# A nanobody against an Aeromonadaceae heat-shock protein

An aspartate sits in a loop at one side of this site on an Aeromonadaceae heat-shock protein, its charge set among prolines and alanines. The rest of the site includes a glycine- and valine-rich stretch and a cluster of aromatic and aliphatic side chains. All structures and binding outcomes here are computed predictions, with no affinity measurements behind them.

Target: MKKSFAVLLTVLLAGCSAGEQQDSMSAGTEVMTVTVGPQQADCVGVGPMKCLVVDGQLFYDRISGFEFEPGYQQTLQIERRQRFTPDNAPADASLYQYRLLQVLGKQKVMP

Starting nanobody: QVQLQESGGGLVQPGGSLRLSCAASGRIPNTLSASWFRQAPGKEREFVAVAHWSSGSTFYADSVQGRFTVSRDDAKNTVYLQMNSLKPEDTAVYYCAIVEQVNRLGSQNYWGQGTQVTVSA

Backbone model:
């Protein structure tokens, strides 16, 4: 009967680790709809670099799982997840990661 | 719209120094980075240096490391390139570029018109 209290010491240790993971995940995840243009554009980089045009602006990141196709405008549902805060990011690291969830539309754009 | 203009170029002898400035015609409120590029006749434009606004970090091409220094004045939103120990192979038109974040995802580039640097005896 009293030997059950020896297990209570392990419960105290388990409680400490669960909280930190919740806060980081809930703060940095967002789903959004964006339009990717039919052409990439030159962007500024150490070497020659092309960027996606997302909602009419240069997009300096990647969308994991997305295949760019020249000549098509695509409407995407994407997930943005925070990888780093400004305080803990490696130099030159993106603060966010972007992932394709679904292609909502794809339209050929005539020249 | 906002335009960039480089200044401070000119003719200098080998071993000499020049300081380039990159001035904007208006405000660029959310600058992410400012960079210097150069293009010599008959060559591709190449990277020279970058200053990151938020972190303050800088990065240089190997060919200019230790000779060139990029700096900025936050109050004036102005970028400088100090060029020391100049060599004939530094002869090029020098361009500045600024990357501004314009919304949650998107950025915009601004390019200058260039300033000529000539290093010859």
């Amino acid at each position: 009967m009293k030997k059950s209290f020896a297990v209570l010491l392990t419960v105290l240790l388990a409680g400490c680790s669960a909280g930190e993971q919740q806060d980081s995940m809930s703060a940095g995840t967002e789903v959004m709809t964006v339009t990717v243009g039919p052409q990439q554009a030159d962007c500024v980089g150490v070497g020659p670099m092309k960027c996606l045009v997302v909602d009419g602006q240069l997009f300096y990141d990647r969308i994991s799982g997305f295949e760019f196709e020249p000549g098509y405008q695509q409407t995407l549902q994407i997930e943005r997840r925070q990888r780093f805060t400004p305080d803990n990011a490696p130099a030159d690291a993106s603060l966010y990661q972007y992932r394709l969830l679904q292609v909502l539309g794809k339209q050929k754009v005539m020249p | 719209q906002v335009q960039l203009q480089e200044s401070g170029g000119g003719l200098v002898q080998p071993g000499g120094s020049l300081r380039l400035s990159c001035a904007a015609s208006g405000r660029i409120p959310n600058t992410l980075s400012a960079s210097w590029f150069r293009q010599a006749p008959g060559k591709e434009r190449e990277f020279v240096a970058v200053a990151h606004w938020s972190s303050g970090s800088t990065f240089y091409a190997d060919s200019v490391q230790g000779r060139f220094t990029v700096s900025r004045d936050d109050a004036k939103n102005t970028v400088y390139l100090q060029m020391n120990s100049l060599k004939p192979e530094d002869t090029a038109v020098y361009y500045c570029a600024i990357v501004e974040q314009v919304n949650r995802l998107g950025s915009q580039n601004y390019w200058g018109q260039g300033t000529q640097v000539t290093v010859s005896a």

Numbering is sequential along each chain, with no antibody scheme. Initially, the binder's His52 hydrogen-bonds to that aspartate, target Asp92. Its framework covers target Val44 and Val46, while CDR3 lies along target Gln57 to Tyr60 and reaches Met32 and Glu30. Each round edits the best design so far, which I call the reference.

## CDR3 at target Gln57

Round 1, Asn103Ser, is predicted to bind better than the starting reference. The binder's asparagine only grazes target Gln57, whereas serine hydrogen-bonds to it, perhaps because the shorter side chain places its polar group more suitably. Ser103 is carried forward.

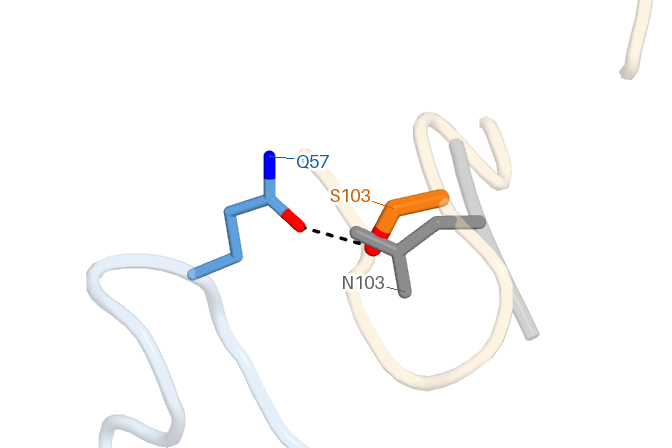
Asn103Ser beside target Gln57, with the old side chain gray, the new one orange and target residues blue. Only one of the repeated predictions is pictured each time, with dashes for its possible hydrogen bonds; some don't hold up in repeat predictions, and the text doesn't count them.

## CDR1, CDR2 and the target's Asp92 loop

With Ser54Arg in round 2, predicted binding deteriorates sharply. The CDR2 serine has no lasting target contact, and the arginine variant cannot be placed reliably, so there are no contacts to explain the drop. The reference stands.

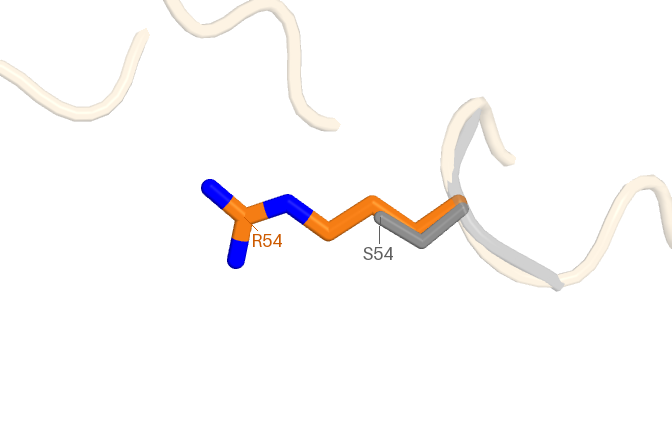
Ser54Arg laid onto the earlier design's pose, with no target residue close enough to draw.

In round 3, the His52Phe form is predicted to perform on a par with the reference. By now the CDR2 histidine merely brushes target Asp92. Phenylalanine packs against it but offers the carboxylate no hydrogen bond, and the edit is not kept.

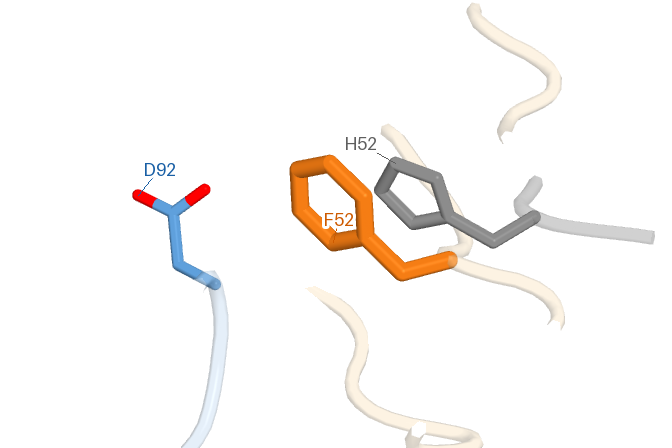
His52Phe beside target Asp92.

Round 4 pairs Leu32Lys with Ser55Lys, and the prediction is better. Neither original residue holds a steady contact. Lys32 in CDR1 just reaches target Tyr60, while Lys55 in CDR2 hydrogen-bonds to the backbone of target Asp87 and packs on Ala89. Lysine's reach and charge plausibly suit this acidic loop, though the credit belongs to the pair. Both stay.

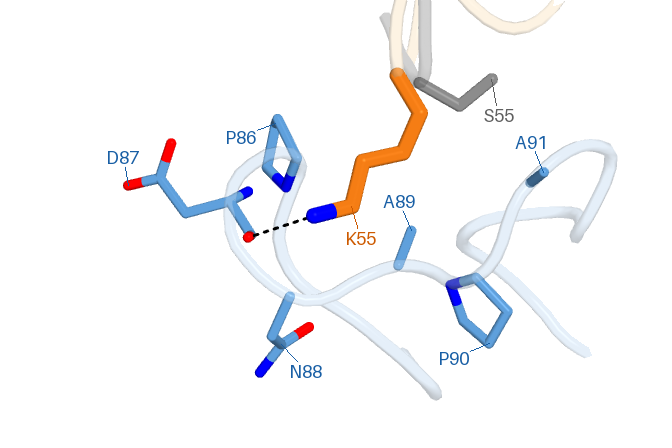
Ser55Lys by target Pro86 through Ala91, with the old binder laid onto the new pose.

With His52Phe again in round 5, predicted binding holds steady. A glancing contact with target Asp92 again becomes packing, apparently worth little even with the lysines present. His52 remains.

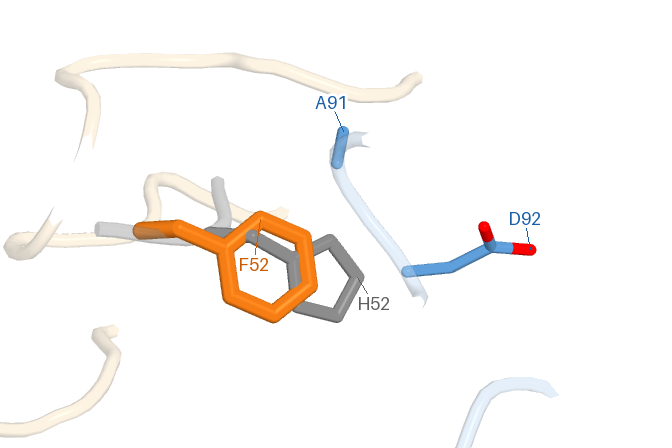
His52Phe near target Ala91 and Asp92.

In round 6, the Ser54Arg form is expected to outperform the reference. Serine skims target Pro86, whereas arginine packs on Pro86 and Leu95 and hydrogen-bonds to the backbone of Ala91 and Ala93, a natural use of its long stem and guanidinium. Only the lysines separate this from round 2, so I infer that one or both position the loops to receive it. Arg54 is kept.

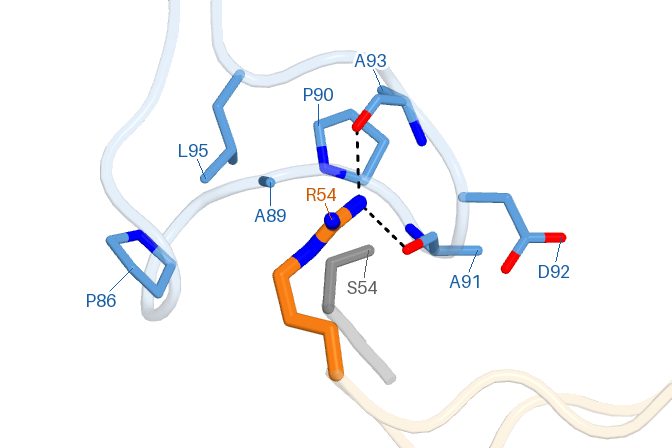
Ser54Arg among target Pro86, Ala91, Asp92, Ala93 and Leu95.

Round 7 returns to His52Phe, and the prediction is equivalent. Histidine now packs on target Asp92 itself, so phenylalanine largely duplicates it. Binder Asn109 picks up packing on target Leu58, but the reference is unchanged.

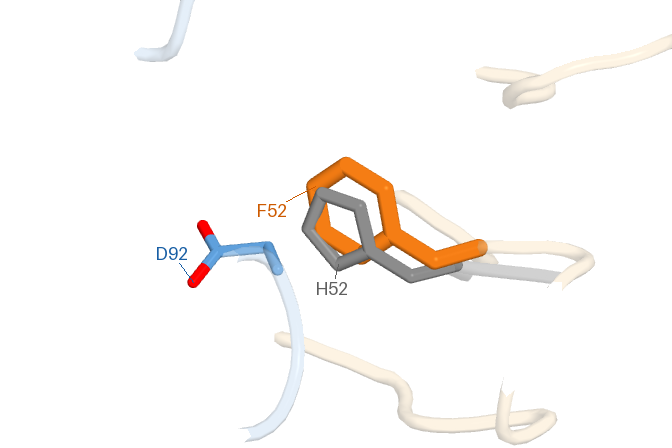
His52Phe next to target Asp92.

## Around the target's valine-rich stretch

With His52Phe and Asn109Ile together in round 8, predicted binding improves. Phe52 touches target Val46 as well as Asp92. In CDR3, position 109 trades packing on target Val44 and a hydrogen bond to Tyr60 for nonpolar contact with Cys43 and Leu58.

The binder seems to shift: its Phe37 gains target Gly47 and Pro48, its Phe47 gains Gly47, and its Ala97 and Val99 leave Val44. Since Phe52 alone has been neutral, I suspect the isoleucine or the combination, but Ile109 is not tested alone. Both are carried forward.

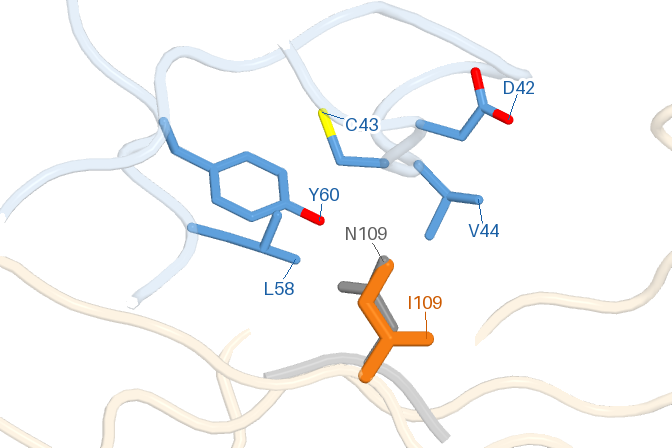
Asn109Ile among target Asp42, Cys43, Val44, Leu58 and Tyr60.

In round 9, the Phe52His and Ser57Trp form is predicted to perform far worse than the reference. His52 loses target Val46 and scarcely meets Asp92. The binder's Ser57, in CDR2, hydrogen-bonds to target Asp92 through both backbone and side chain; tryptophan instead rests on Ala91. Binder Arg54 also loses its backbone bond and packing with Asp92, suggesting a wider loosening. Neither edit stays.

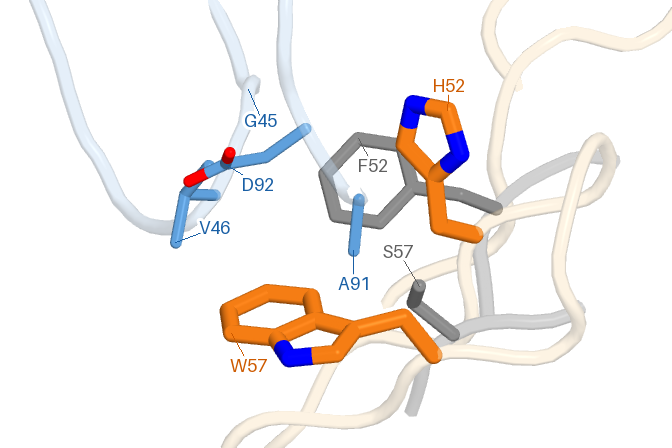
Ser57Trp and Phe52His near target Gly45, Val46, Ala91 and Asp92.

Round 10 combines Lys32Val with Phe59Leu: predicted much worse, and discarded. Val32 loses the faint contact with target Tyr60, while the binder's smaller Leu59 still packs on target Val46. Binder Arg54 and Ser57 lose their backbone bonds to target Asp92, so either edit may be disturbing CDR2 indirectly.

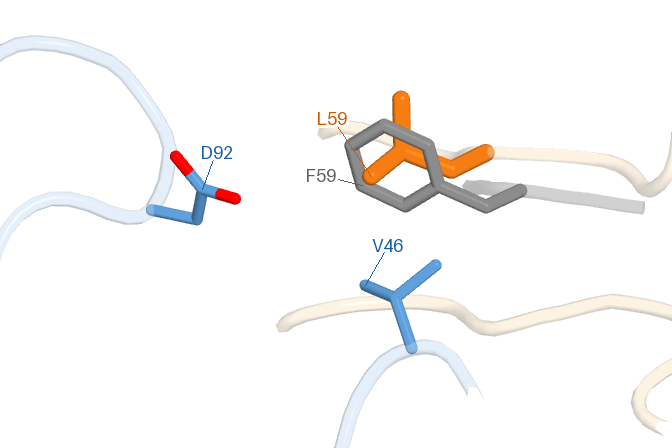
Phe59Leu with target Val46 and Asp92.

## CDR3 along the target, and CDR2 at Asp92

With Ser107Val in round 11, predicted binding falls steeply. Like serine, this CDR3 valine pairs backbone to backbone with target Leu58 and packs on Tyr60, and it adds packing on Leu58. Yet binder Arg54 and Ser57 lose their backbone bonds to target Asp92. The branched side chain may tilt the binder enough to cost contacts elsewhere. Ser107 stays.

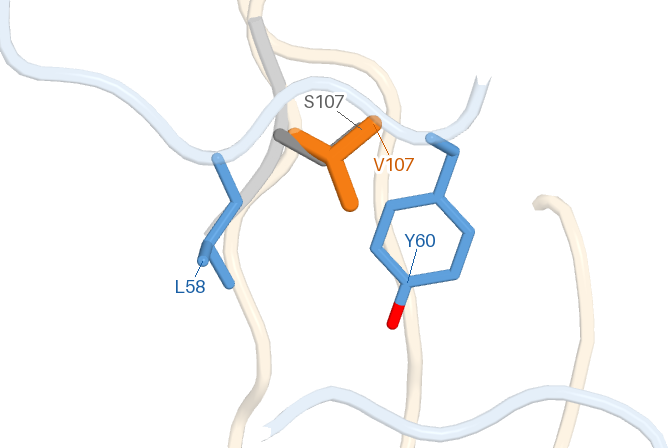
Ser107Val against target Leu58 and Tyr60.

In round 12, the Lys32Ile and Ser57Asp form is expected to perform far below the reference. Ile32 has no steady partner, and Asp57 exchanges serine's bonds to target Asp92 for packing on Ala91. Binder Arg54 and Lys55 lose backbone bonds to Asp92, although Arg54 finds the backbone of target Pro90. Repulsion between the carboxylates could contribute. Both edits are dropped.

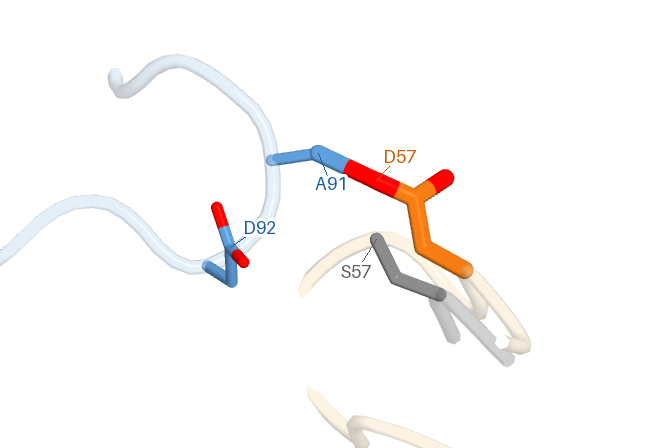
Ser57Asp by target Ala91 and Asp92.

Round 13, Ser103Asn with Leu105Ile, is predicted to be equivalent. Asn103 gives up the hydrogen bond to target Gln57, while Ile105 keeps leucine's CDR3 contacts with target Met32, Phe59 and Tyr98. Binder Arg104 gains a backbone bond to target Arg80, which may offset the loss. The reference stands.

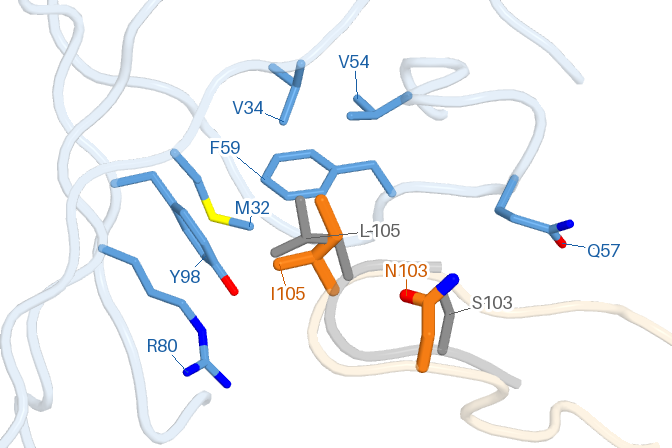
Leu105Ile and Ser103Asn near target Met32, Gln57, Phe59, Arg80 and Tyr98.

With Ser57Thr and Leu105Phe in round 14, predicted binding deteriorates. Phe105 extends leucine's contacts to target Val34 and Val54, and binder Arg104 no longer sits near the like charge of target Arg80. Both look helpful, but Thr57 loses the bonds to target Asp92 and only grazes Ala91, which may outweigh them. Neither edit is kept.

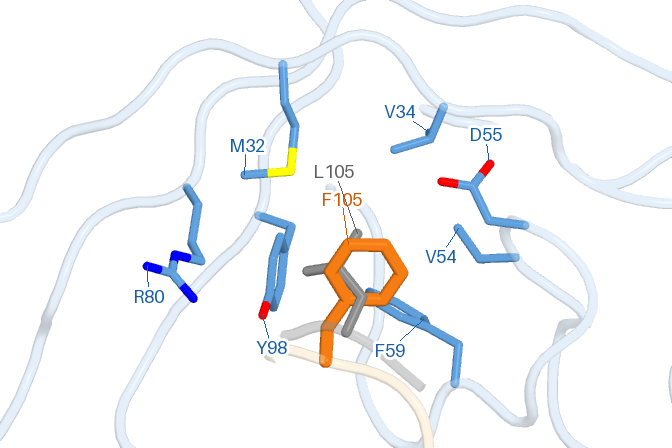
Leu105Phe among target Met32, Val34, Val54, Phe59 and Tyr98.

In round 15, the Arg104Lys and Ser107Ile form is predicted to perform much worse. Lys104 preserves the salt bridge to target Glu30 and packs on the still nearby Arg80. Ile107 keeps serine's contacts and adds packing on target Leu58. Binder Arg54 slips toward target Ala89 and Pro90, and both it and Lys55 lose backbone bonds to Asp92. The resemblance to round 11 makes me suspect branching at 107. The pair is dropped.

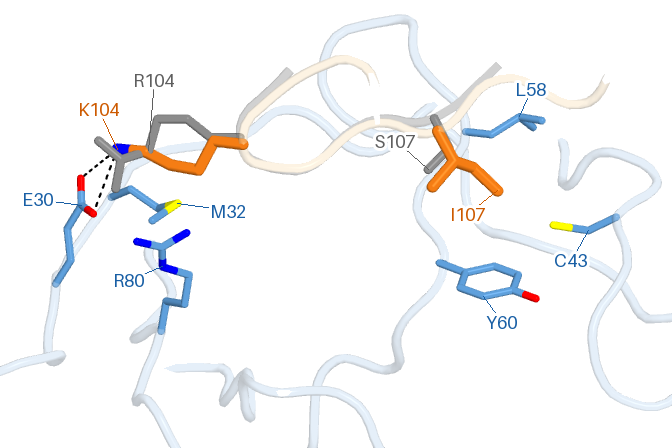
Arg104Lys and Ser107Ile near target Glu30, Arg80, Leu58 and Tyr60.

Round 16, Phe52Pro with Ser57Lys, is predicted far worse and is not kept. Proline loses the ring's contacts with target Val46 and Asp92, and Lys57 hardly reaches Asp92 despite its complementary charge. Binder Arg54 loses its packing and backbone bond there too. Charge evidently cannot rescue this pair, perhaps because the loop's shape has changed.

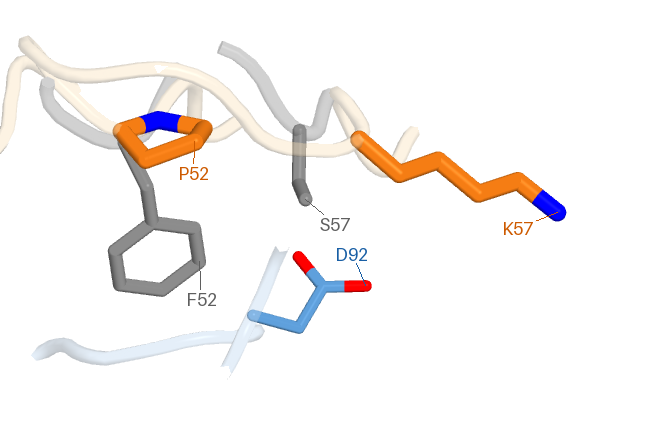
Ser57Lys and Phe52Pro by target Asp92, with the old binder laid onto the new pose.

With Arg104Gly and Ile109Pro in round 17, predicted binding collapses. The edits remove the side chains that pair with target Glu30 and pack on Cys43 and Leu58. Glycine and proline could also reshape CDR3, but without a dependable pose that is conjecture. The reference stands.

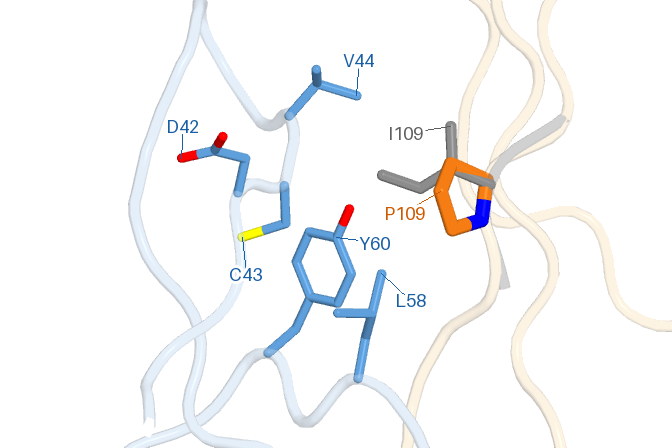
Ile109Pro laid onto the earlier design's pose, near target Cys43, Val44, Leu58 and Tyr60.

In round 18, the Val50Gln and Ser57Asp form is expected to perform far worse than the reference. The polar Gln50 in CDR2 barely meets target Val46, on which valine packs, and Asp57 again leaves target Asp92 for Ala91. Binder Val99 regains target Val44, but Phe37, Phe52 and Arg54 each lose contact with parts of the site. Both nonpolar and polar contacts seem to suffer, and the edits are dropped.

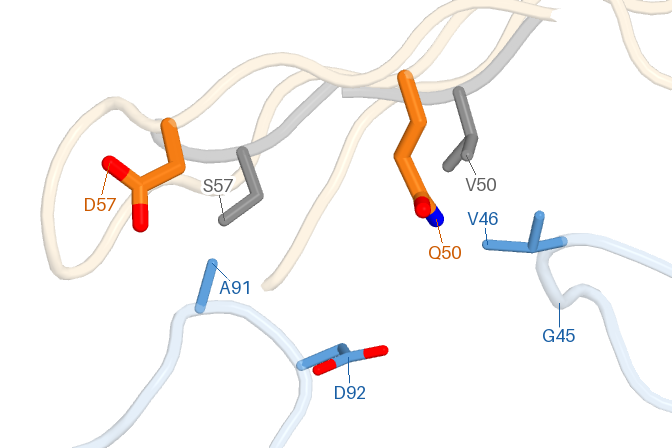
Ser57Asp and Val50Gln near target Gly45, Val46, Ala91 and Asp92.

## The whole interface

The best design comes from round 8 and carries Leu32Lys, His52Phe, Ser54Arg, Ser55Lys, Asn103Ser and Asn109Ile. It is predicted to bind far better than the start, with a confidently modelled interface.

Final nanobody: QVQLQESGGGLVQPGGSLRLSCAASGRIPNTKSASWFRQAPGKEREFVAVAFWRKGSTFYADSVQGRFTVSRDDAKNTVYLQMNSLKPEDTAVYYCAIVEQVSRLGSQIYWGQGTQVTVSA

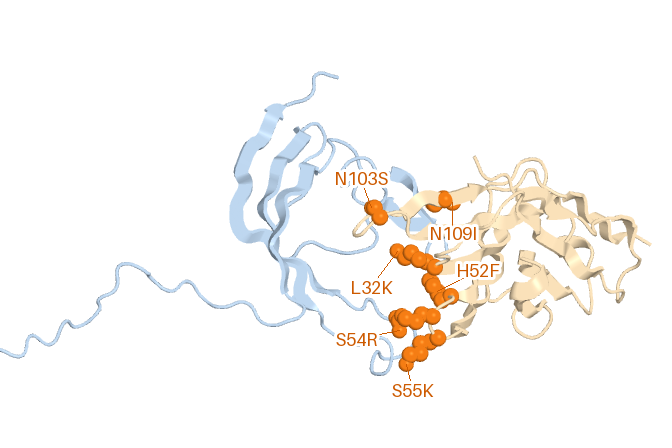
The final complex, with the target pale blue, the binder pale orange and side chains that differ from the start as orange spheres.

At the target's Asp92 loop, the predictions favor long basic side chains at binder 54 and 55 and a small serine at 57. Arg54 helps only once Lys32 and Lys55 are present. Every replacement of Ser57 loses its bonds to Asp92 and fares worse, though always alongside another edit.

Over target Val44 to Pro48, they favor nonpolar cover from binder Phe37, Phe47, Val50, Phe52, Phe59 and Trp111. In CDR3, the preferred arrangement has Ser103 at target Gln57, a basic residue at 104 facing Glu30, leucine or perhaps isoleucine at 105 against Met32, Phe59 and Tyr98, and Ile109 on Cys43 and Leu58.

The models argue against branching at binder 107, against replacing Ser57, and, less clearly, against proline at 52 or 109. Extra local packing is a poor trade in these predictions when it loosens CDR2's hold on target Asp92.